# Antibody changes against a Planctomycetaceae Rieske protein

Our target was a Rieske domain-containing protein from Planctomycetaceae.

Target sequence: MRFVPLVAVTDFPPGSAGEYVVEGRIIALFHREEGLFAVEGMCLHAGGPIARGAVQGCLVTCPWHGWQYDLRSGEHALNPRLKLQSFRTHVIDGMICVEWPEADG

Starting antibody Fv, numbered sequentially along each chain: VH: EVQLVESGGGLVQPGGSLRLSCAASGFTISFRFIHWVRQAPGKGLEWVASIYPAMGKTYYADSVKGRFTISADTSKNTAYLQMNSLRAEDTAVYYCARFISYSENTVKLAFAYWGQGTLVTVSS VL: DIQMTQSPSSLSASVGDRVTITCRASQSVYNMLAWYQQKPGKAPKLLIYSASSLQSGVPSRFSGSRSGTDFTLTISSLQPEDFATYYCQQLVRYPLTFGQGTKVEIK

In silico complex, binder last:
Amino acid sequence: MRFVPLVAVTDFPPGSAGEYVVEGRIIALFHREEGLFAVEGMCLHAGGPIARGAVQGCLVTCPWHGWQYDLRSGEHALNPRLKLQSFRTHVIDGMICVEWPEADG
Amino acid sequence: EVQLVESGGGLVQPGGSLRLSCAASGFTISFRFIHWVRQAPGKGLEWVASIYPAMGKTYYADSVKGRFTISADTSKNTAYLQMNSLRAEDTAVYYCARFISYSENTVKLAFAYWGQGTLVTVSS
Amino acid sequence: DIQMTQSPSSLSASVGDRVTITCRASQSVYNMLAWYQQKPGKAPKLLIYSASSLQSGVPSRFSGSRSGTDFTLTISSLQPEDFATYYCQQLVRYPLTFGQGTKVEIK
């Protein structure tokens, strides 16, 4: 596993959400009082931008068709068999990083 | 062990220039924020500037924007503060500092590591 | 910019006293607040991070608390080595502002 830097904490205060591209994949990052959450950035329904969704607690609502996901698990609120992939986050000297698999050579 | 050692302070006339160095050891500065904080004699602490060398991101206090430039030379593991157009109110001890090293899935942020400081005196 | 207002500016206390220092933020800083101790001629030393978490190696007589935008540093039983100046700092966003400091002196 390696750590890919996304954004400084001081540029991403509590309440912030953002999109980041890591090796061709869109990651949605959220800074909540509950912690940092990183999930796949494309809604499972139609690819809507999860990072622009309204957040209440740890639930995010996709802005296109209103699908809701729990940021902690990536699970759809009404059907937990539908999940956004979740990613571990690390803060290294004030930089928010996402845990990423090593590439096979 | 983490160490930060400031150097380059001294006496300079108003309008003059000075370059401070923050030599780091026990860690590599490339993927670490380095900060400058100053303290005028008998006064409180004031954050001055920050750099994240790997991304070239820099941040400045309004009181120094346009006059001070923070930079880093990763090959020398050293950050710099170039101070131009110095004024009497820039007289201070200048510290370099670094954040808490690590947290997982949460945010811990504070200046956990400090150098000893270097004195800059701006006087006619 | 976020202003940090500390009170009192100074206080005199005796060894064994309970000492309370407050810091008010001009807007929400969440729990992203630190407390530092500074002795004359020395660099500041981190005491508390995240409003209430004790830094490693700091004696347990130091504690921090938060109520909204009001933050408190408490020394439960003042010791001779605690005579110093104390600063709060917000770390939510740049500029990373400090309070003006509180000097704790021996009575």

Nobody measured binding here; every structure and outcome came from computational prediction.

## H:tyrosine 102 to glutamate

We begin in CDR-H3, with H: and L: marking the antibody's heavy and light chains and target residues left unprefixed. H:Tyr102 hydrogen-bonded to His90 and rested against His90 and Ile92. Glutamate underperformed in silico against the starting design, our reference. No reliable complex emerged, so we can only suspect that the ring was missed.

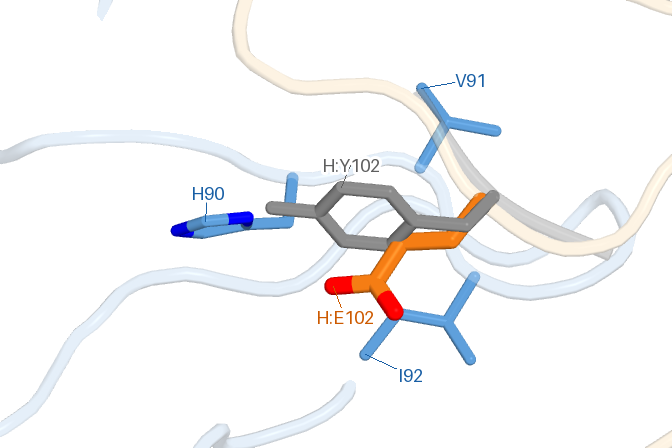
H:tyrosine 102 to glutamate near His90, Val91 and Ile92, with the old side chain gray, the new one orange and target residues blue. Throughout, dashed lines are the polar contacts of just the one model drawn; only those that persist from model to model count as bonds in the text.

## H:tyrosine 52 to phenylalanine and H:serine 101 to isoleucine

H:Tyr52, in CDR-H2, lay against Met95, while H:Ser101, in CDR-H3, paired backbone to backbone with Asp93. This mutant was disfavored by the calculation. Its placement was too uncertain to tell us which change mattered.

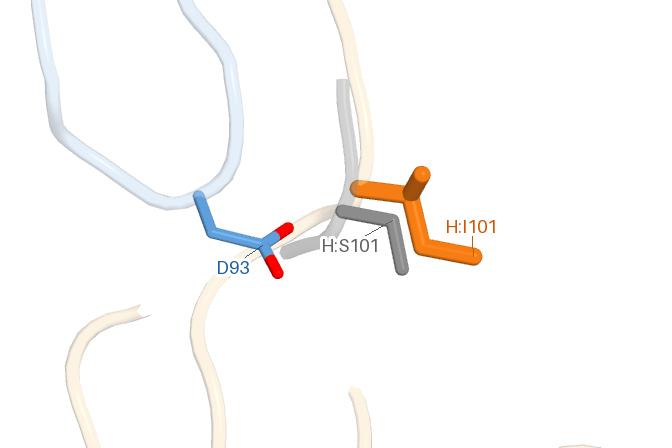
H:serine 101 to isoleucine beside Asp93.

## H:methionine 55 to serine and H:tyrosine 102 to glutamate

Here the glutamate came with a change to CDR-H2's H:Met55, which touched Met95. The pair was predicted to weaken binding, and again gave no dependable pose. Since glutamate alone had underperformed, we learned little about serine.

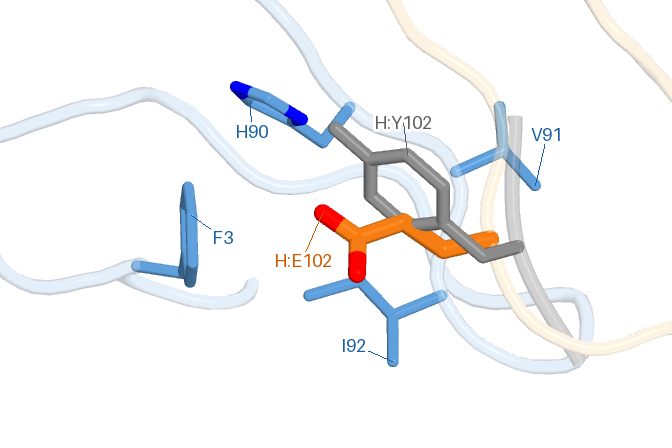
H:tyrosine 102 to glutamate with Phe3, His90, Val91 and Ile92.

## H:serine 103 to alanine

H:Ser103, in CDR-H3, formed a main-chain hydrogen bond with Val91. Removing just its hydroxyl brought a predicted loss. The model could not place the antibody with confidence, and because alanine can make the same backbone bond, the contacts offered no explanation.

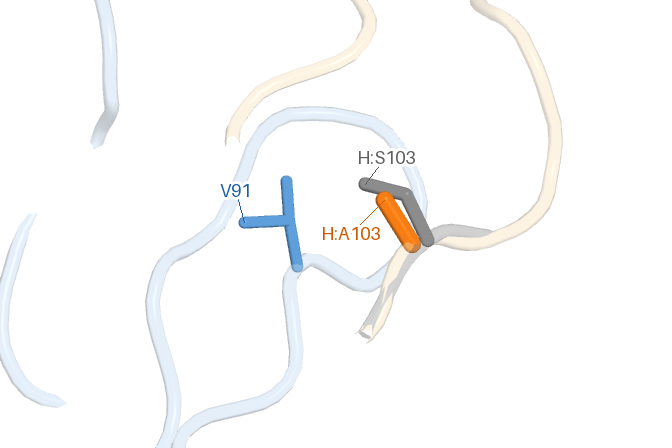
H:serine 103 to alanine next to Val91.

## H:tyrosine 59 to phenylalanine

Back in CDR-H2, H:Tyr59 leaned on Asp11 and hydrogen-bonded to it. The calculation saw little difference, and the reference stayed. Phenylalanine made no consistent contact, and H:Phe33 slipped off Met95, so apparently the bond to Asp11 contributed little.

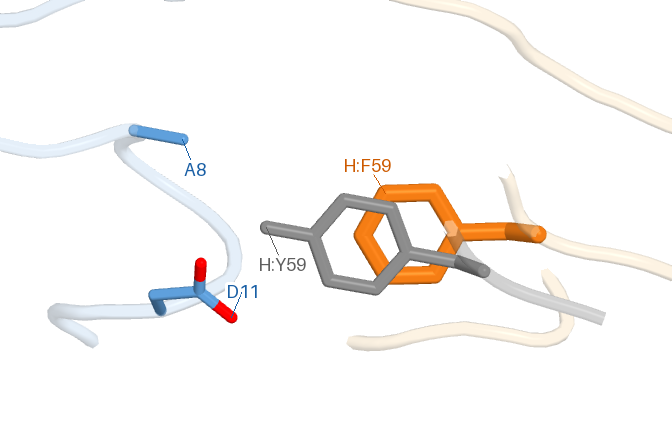
H:tyrosine 59 to phenylalanine near Ala8 and Asp11.

## H:phenylalanine 99 to leucine and H:isoleucine 100 to threonine

Now take two CDR-H3 neighbors. H:Phe99 covered Asp93 and Gly94 and made a backbone hydrogen bond to Asp93; H:Ile100 only grazed those residues. Together the changes were predicted to impair binding. With no trustworthy pose, we can merely guess that the loop needed their hydrophobic bulk.

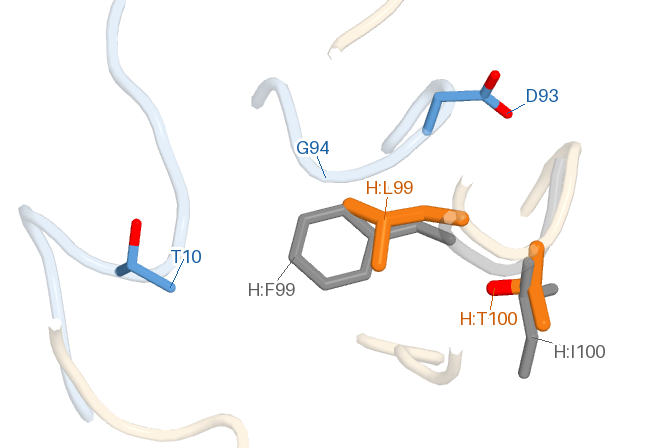
H:phenylalanine 99 to leucine and H:isoleucine 100 to threonine, with Thr10, Asp93 and Gly94.

## H:arginine 32 to leucine and H:methionine 55 to tryptophan

H:Arg32, in CDR-H1, lay against Asp93 and formed a salt bridge with it, while H:Met55 touched Met95. This mutant outperformed the reference in silico and replaced it.

Leucine still touched Asp93, without the charge pair, and tryptophan spread across Pro5, Val7 and Met95. Covering that nonpolar patch plausibly outweighed the lost salt bridge, though neither change was tested alone.

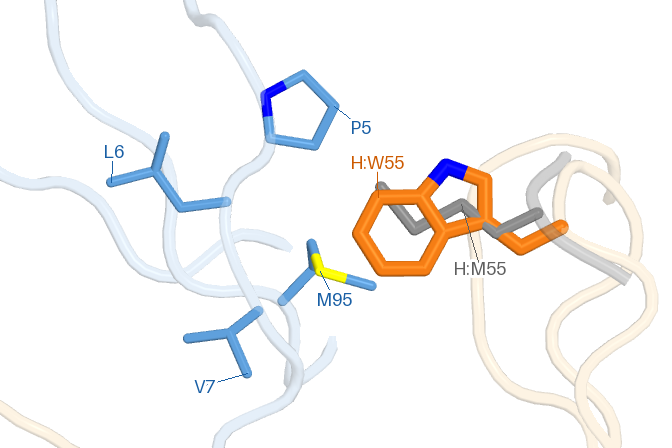
H:methionine 55 to tryptophan with Pro5, Leu6, Val7 and Met95.

## H:asparagine 105 to threonine and H:valine 107 to isoleucine

In CDR-H3, H:Asn105 paired its backbone with Leu36 and Thr89 and made further hydrogen bonds to Thr89. H:Val107 nestled against Val9, His31 and Leu36. The result was a large predicted loss.

Isoleucine kept valine's partners, but threonine lost the hydrogen bonds and merely skimmed Gly35, Leu36 and Thr89. H:Arg98 and H:Glu104 also lost packing, although H:Phe33 gained a backbone bond to Asp93. Threonine branches close to the main chain, which may have distorted the loop.

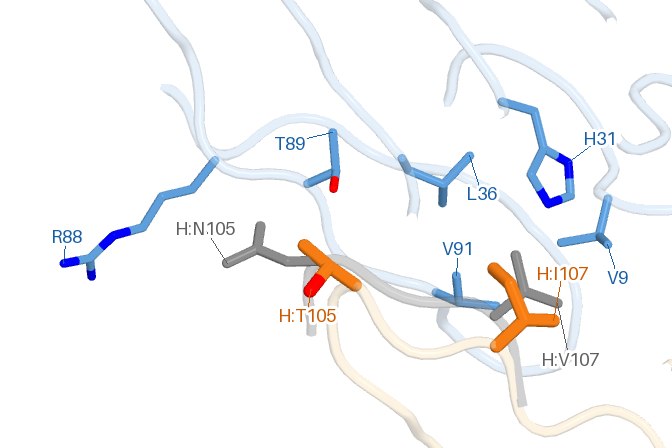
H:asparagine 105 to threonine and H:valine 107 to isoleucine among Val9, His31, Leu36, Arg88, Thr89 and Val91.

## H:tyrosine 102 to glutamate, with H:Leu32 and H:Trp55 present

In this reference, H:Tyr102 still hydrogen-bonded to His90 and lay against His90 and Ile92. Glutamate was disfavored by the calculation once more. This time we could inspect the complex: the hydrogen bond and Ile92 contact survived, but the packing against His90 disappeared. That suggested the ring itself mattered.

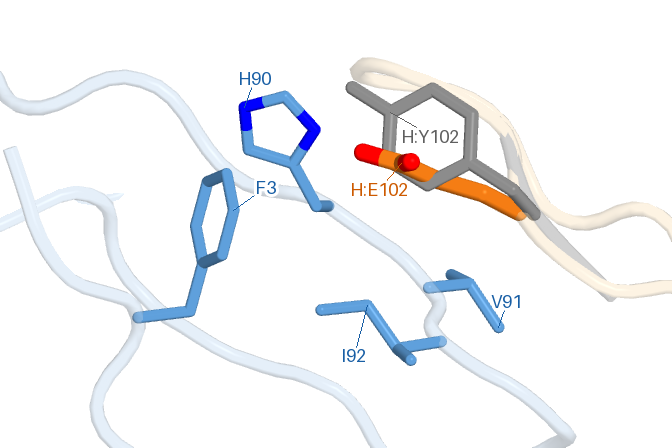
H:tyrosine 102 to glutamate alongside Phe3, His90, Val91 and Ile92.

## H:phenylalanine 31 to leucine and H:tyrosine 52 to phenylalanine

H:Phe31, in CDR-H1, brushed Ile92, and H:Tyr52 rested on Met95. The combination was predicted to weaken binding. Leucine found no stable partner, while H:Phe52 kept Met95. Both mutants lacking the H:Tyr52 hydroxyl had now underperformed, but each carried another change, so the cause remained open.

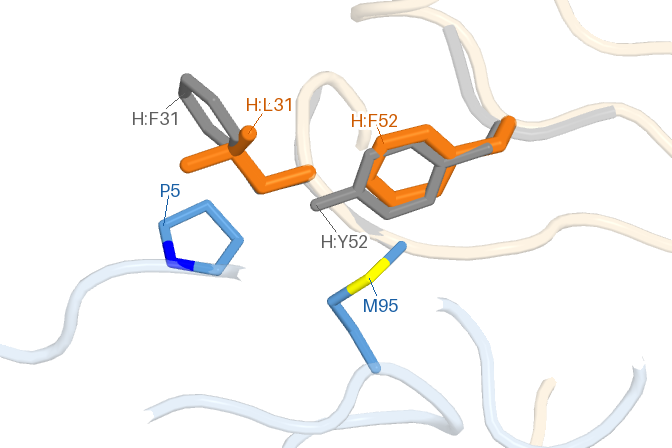
H:phenylalanine 31 to leucine and H:tyrosine 52 to phenylalanine near Pro5 and Met95.

## H:serine 103 to histidine and L:methionine 32 to glutamine

H:Ser103 had its backbone bond with Val91, and L:Met32, in CDR-L1, sat against Pro14. This pair underperformed in silico. Histidine preserved the bond, whereas glutamine came only lightly into contact with Pro14 and His31. A polar amide may suit proline poorly, though the alanine result also cast suspicion on replacing the serine.

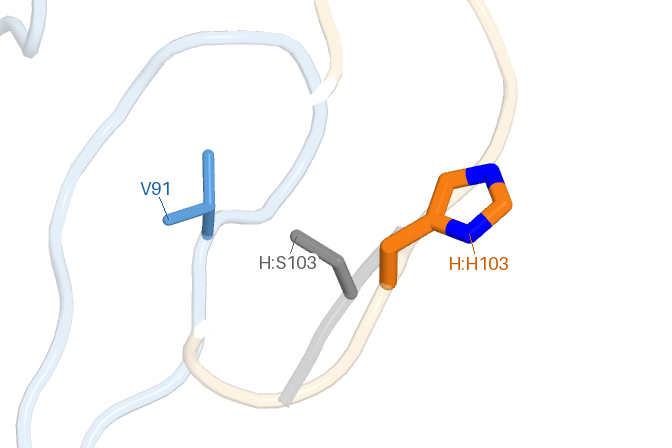
H:serine 103 to histidine beside Val91.

## H:phenylalanine 33 to asparagine

H:Phe33, in CDR-H1, lay over Ala8 and Gly94. Asparagine was predicted to strengthen binding, giving us a new reference.

It settled against Asp93, hydrogen-bonding through its own backbone and to the target's backbone. Nearby, H:Ile29 reached Ile92 and H:Phe31 engaged Pro5 and Ile92, while H:Leu32 and H:Arg98 lost their packing against Asp93. A small polar residue probably let CDR-H1 fit this target loop more closely.

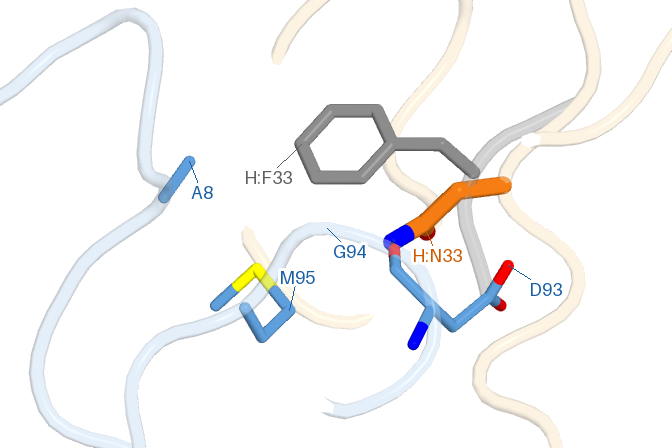
H:phenylalanine 33 to asparagine with Ala8, Asp93, Gly94 and Met95.

## L:leucine 96 to arginine

Over in CDR-L3, L:Leu96 had only a glancing contact with Thr10. The calculation disfavored arginine. It engaged Thr10 no better, and H:Trp55 lost Val7. This position usually faces the heavy chain, so a bulky charge might have disturbed the pairing of the domains.

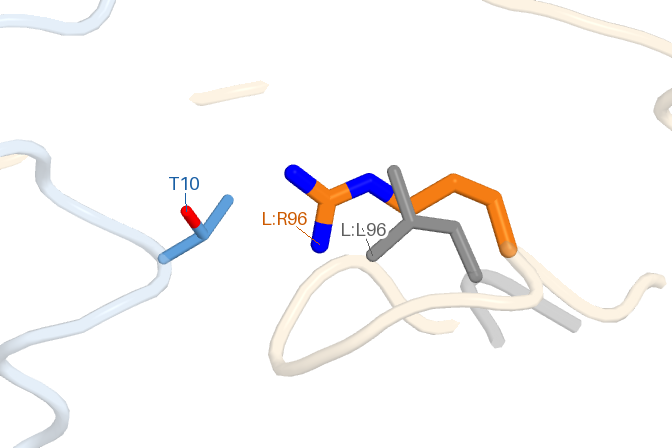
L:leucine 96 to arginine near Thr10.

## H:valine 107 to isoleucine and L:tyrosine 30 to tryptophan

Both residues grew here: H:Val107, against Val9, His31 and Leu36, and CDR-L1's L:Tyr30, against Pro14. We saw a predicted loss. Each kept the same partners, and H:Glu104 even gained a salt bridge with Arg88, so the contacts did not account for it.

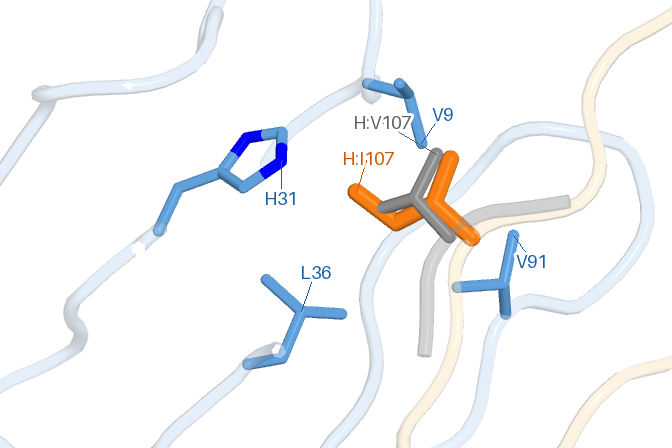
H:valine 107 to isoleucine among Val9, His31, Leu36 and Val91.

## L:tyrosine 94 to asparagine

L:Tyr94, in CDR-L3, pressed against Thr10, in a short helix. Asparagine was favored by the calculation, and this mutant became the reference. It hardly reached Thr10; meanwhile, H:Tyr59 gained packing against Asp11 and H:Lys57 lost its salt bridge there. Perhaps removing the ring relieved crowding, but the contacts gave no clear reason.

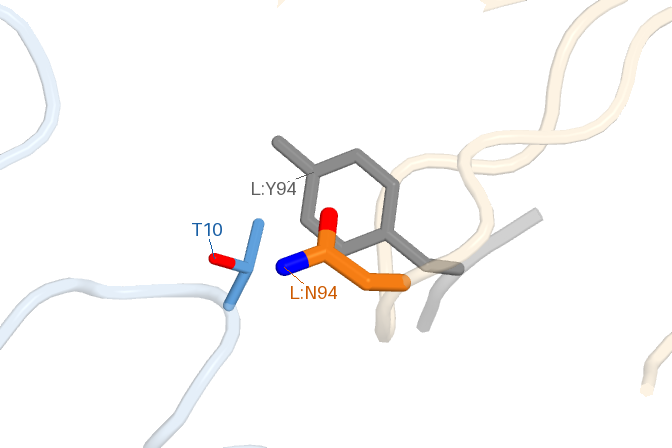
L:tyrosine 94 to asparagine beside Thr10.

## H:tryptophan 55 to leucine and H:asparagine 105 to glycine

By now H:Trp55 touched Val7, Ala8, Asp11 and Met95, and H:Asn105 retained its hydrogen bonds with Leu36 and Thr89. These changes were predicted to improve binding, and both entered the reference.

Leucine covered Pro5, Val7, Ala8 and Met95, an entirely nonpolar set. Glycine kept the backbone pairing with Leu36 and Thr89 while giving up the other bonds. H:Asn33 gained Met95, and H:Phe31 lost Cys97. Recall the threonine: asparagine and glycine both adopt backbone angles that threonine resists, so loop shape may have been what counted at H:105. Still, we could not divide the credit.

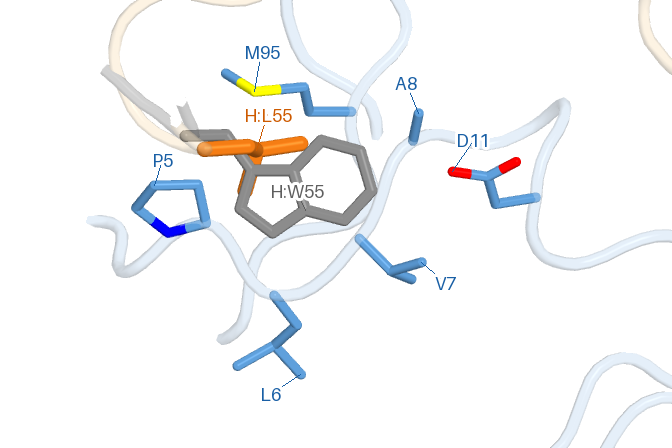
H:tryptophan 55 to leucine with Pro5, Leu6, Val7, Ala8, Asp11 and Met95.

## H:asparagine 33 to threonine and L:tyrosine 30 to serine

H:Asn33 hydrogen-bonded to Asp93 and touched Asp93 and Met95, while L:Tyr30 rested on Pro14. Predicted binding was essentially unchanged, so we kept the reference.

Threonine preserved the Asp93 bonds but left Met95, and serine still reached Pro14. H:Ala54 picked up Met95 and L:Val92 picked up Pro14, possibly offsetting that loss and those of H:Phe99 at Asp93 and H:Val107 at His31.

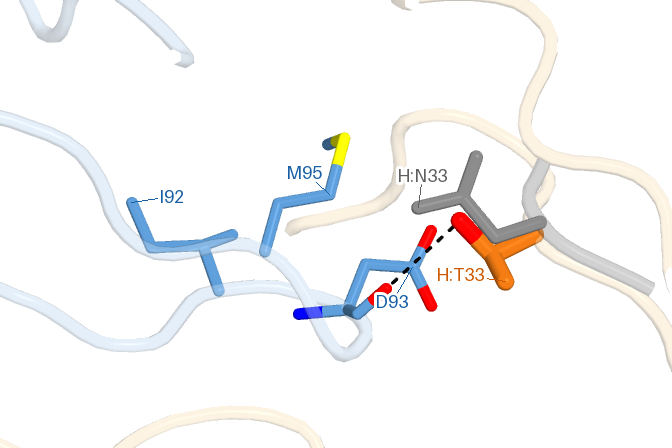
H:asparagine 33 to threonine near Ile92, Asp93 and Met95.

## H:serine 101 to tryptophan and L:arginine 93 to glutamine

H:Ser101 paired with the Asp93 backbone, and L:Arg93, in CDR-L3, skirted Thr10 and Pro13. The mutant performed about as well in silico, leaving the reference in place. Tryptophan kept the backbone bond without adding packing, and glutamine only brushed Thr10. Bulk alone therefore seemed an unlikely explanation for the earlier result with H:Ile101.

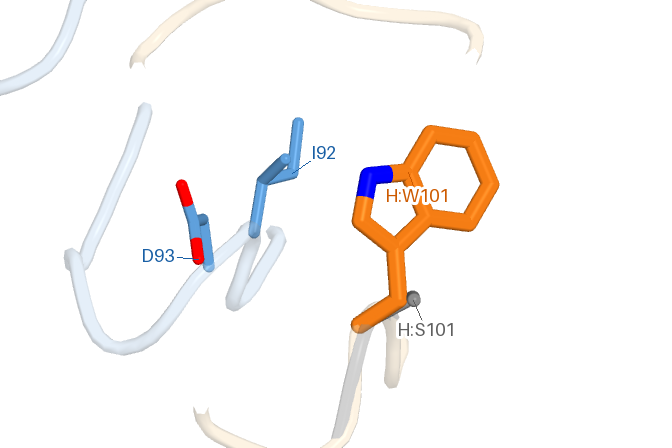
H:serine 101 to tryptophan alongside Ile92 and Asp93.

## What the predictions favored

The best design carried H:Leu32, H:Asn33, H:Leu55, H:Gly105 and L:Asn94. It far outperformed the starting antibody in silico, with a confidently modelled interface.

Final sequences: VH: EVQLVESGGGLVQPGGSLRLSCAASGFTISFLNIHWVRQAPGKGLEWVASIYPALGKTYYADSVKGRFTISADTSKNTAYLQMNSLRAEDTAVYYCARFISYSEGTVKLAFAYWGQGTLVTVSS VL: DIQMTQSPSSLSASVGDRVTITCRASQSVYNMLAWYQQKPGKAPKLLIYSASSLQSGVPSRFSGSRSGTDFTLTISSLQPEDFATYYCQQLVRNPLTFGQGTKVEIK

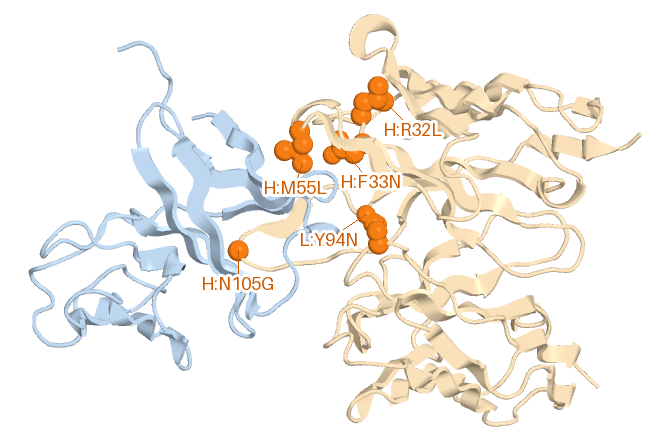
The final complex, with the target pale blue, the antibody pale orange and side chains that differ from the start as orange spheres.

So what did this target want? The predictions favored a CDR-H3 running along the target's Thr89 to Asp93 stretch, held by backbone hydrogen bonds from H:101, H:103 and H:105. Serine was preferred at H:103, and glycine or asparagine at H:105, while H:101 tolerated even tryptophan. An aromatic H:Tyr102 suited His90 and Ile92, and salt bridges from H:Arg98 to Asp93 and H:Glu104 to Arg88 flanked the pairing, though neither residue was varied.

Around that core, the calculation favored a small polar residue at H:33, facing Asp93, and a hydrophobic one at H:55, over Pro5, Val7, Ala8 and Met95. H:Phe31, H:Tyr52 and H:Phe99 supplied aromatic contacts, H:Val107 and H:Leu109 covered Val9, and L:Tyr30 and L:Met32 met Pro14. At L:94, asparagine was preferred to a ring.

The clearest changes to avoid were glutamate at H:102, alanine at H:103 and arginine at L:96. Threonine at H:105, isoleucine at H:107 and phenylalanine at H:52 also deserved caution, although their predicted losses came only in combination with other changes.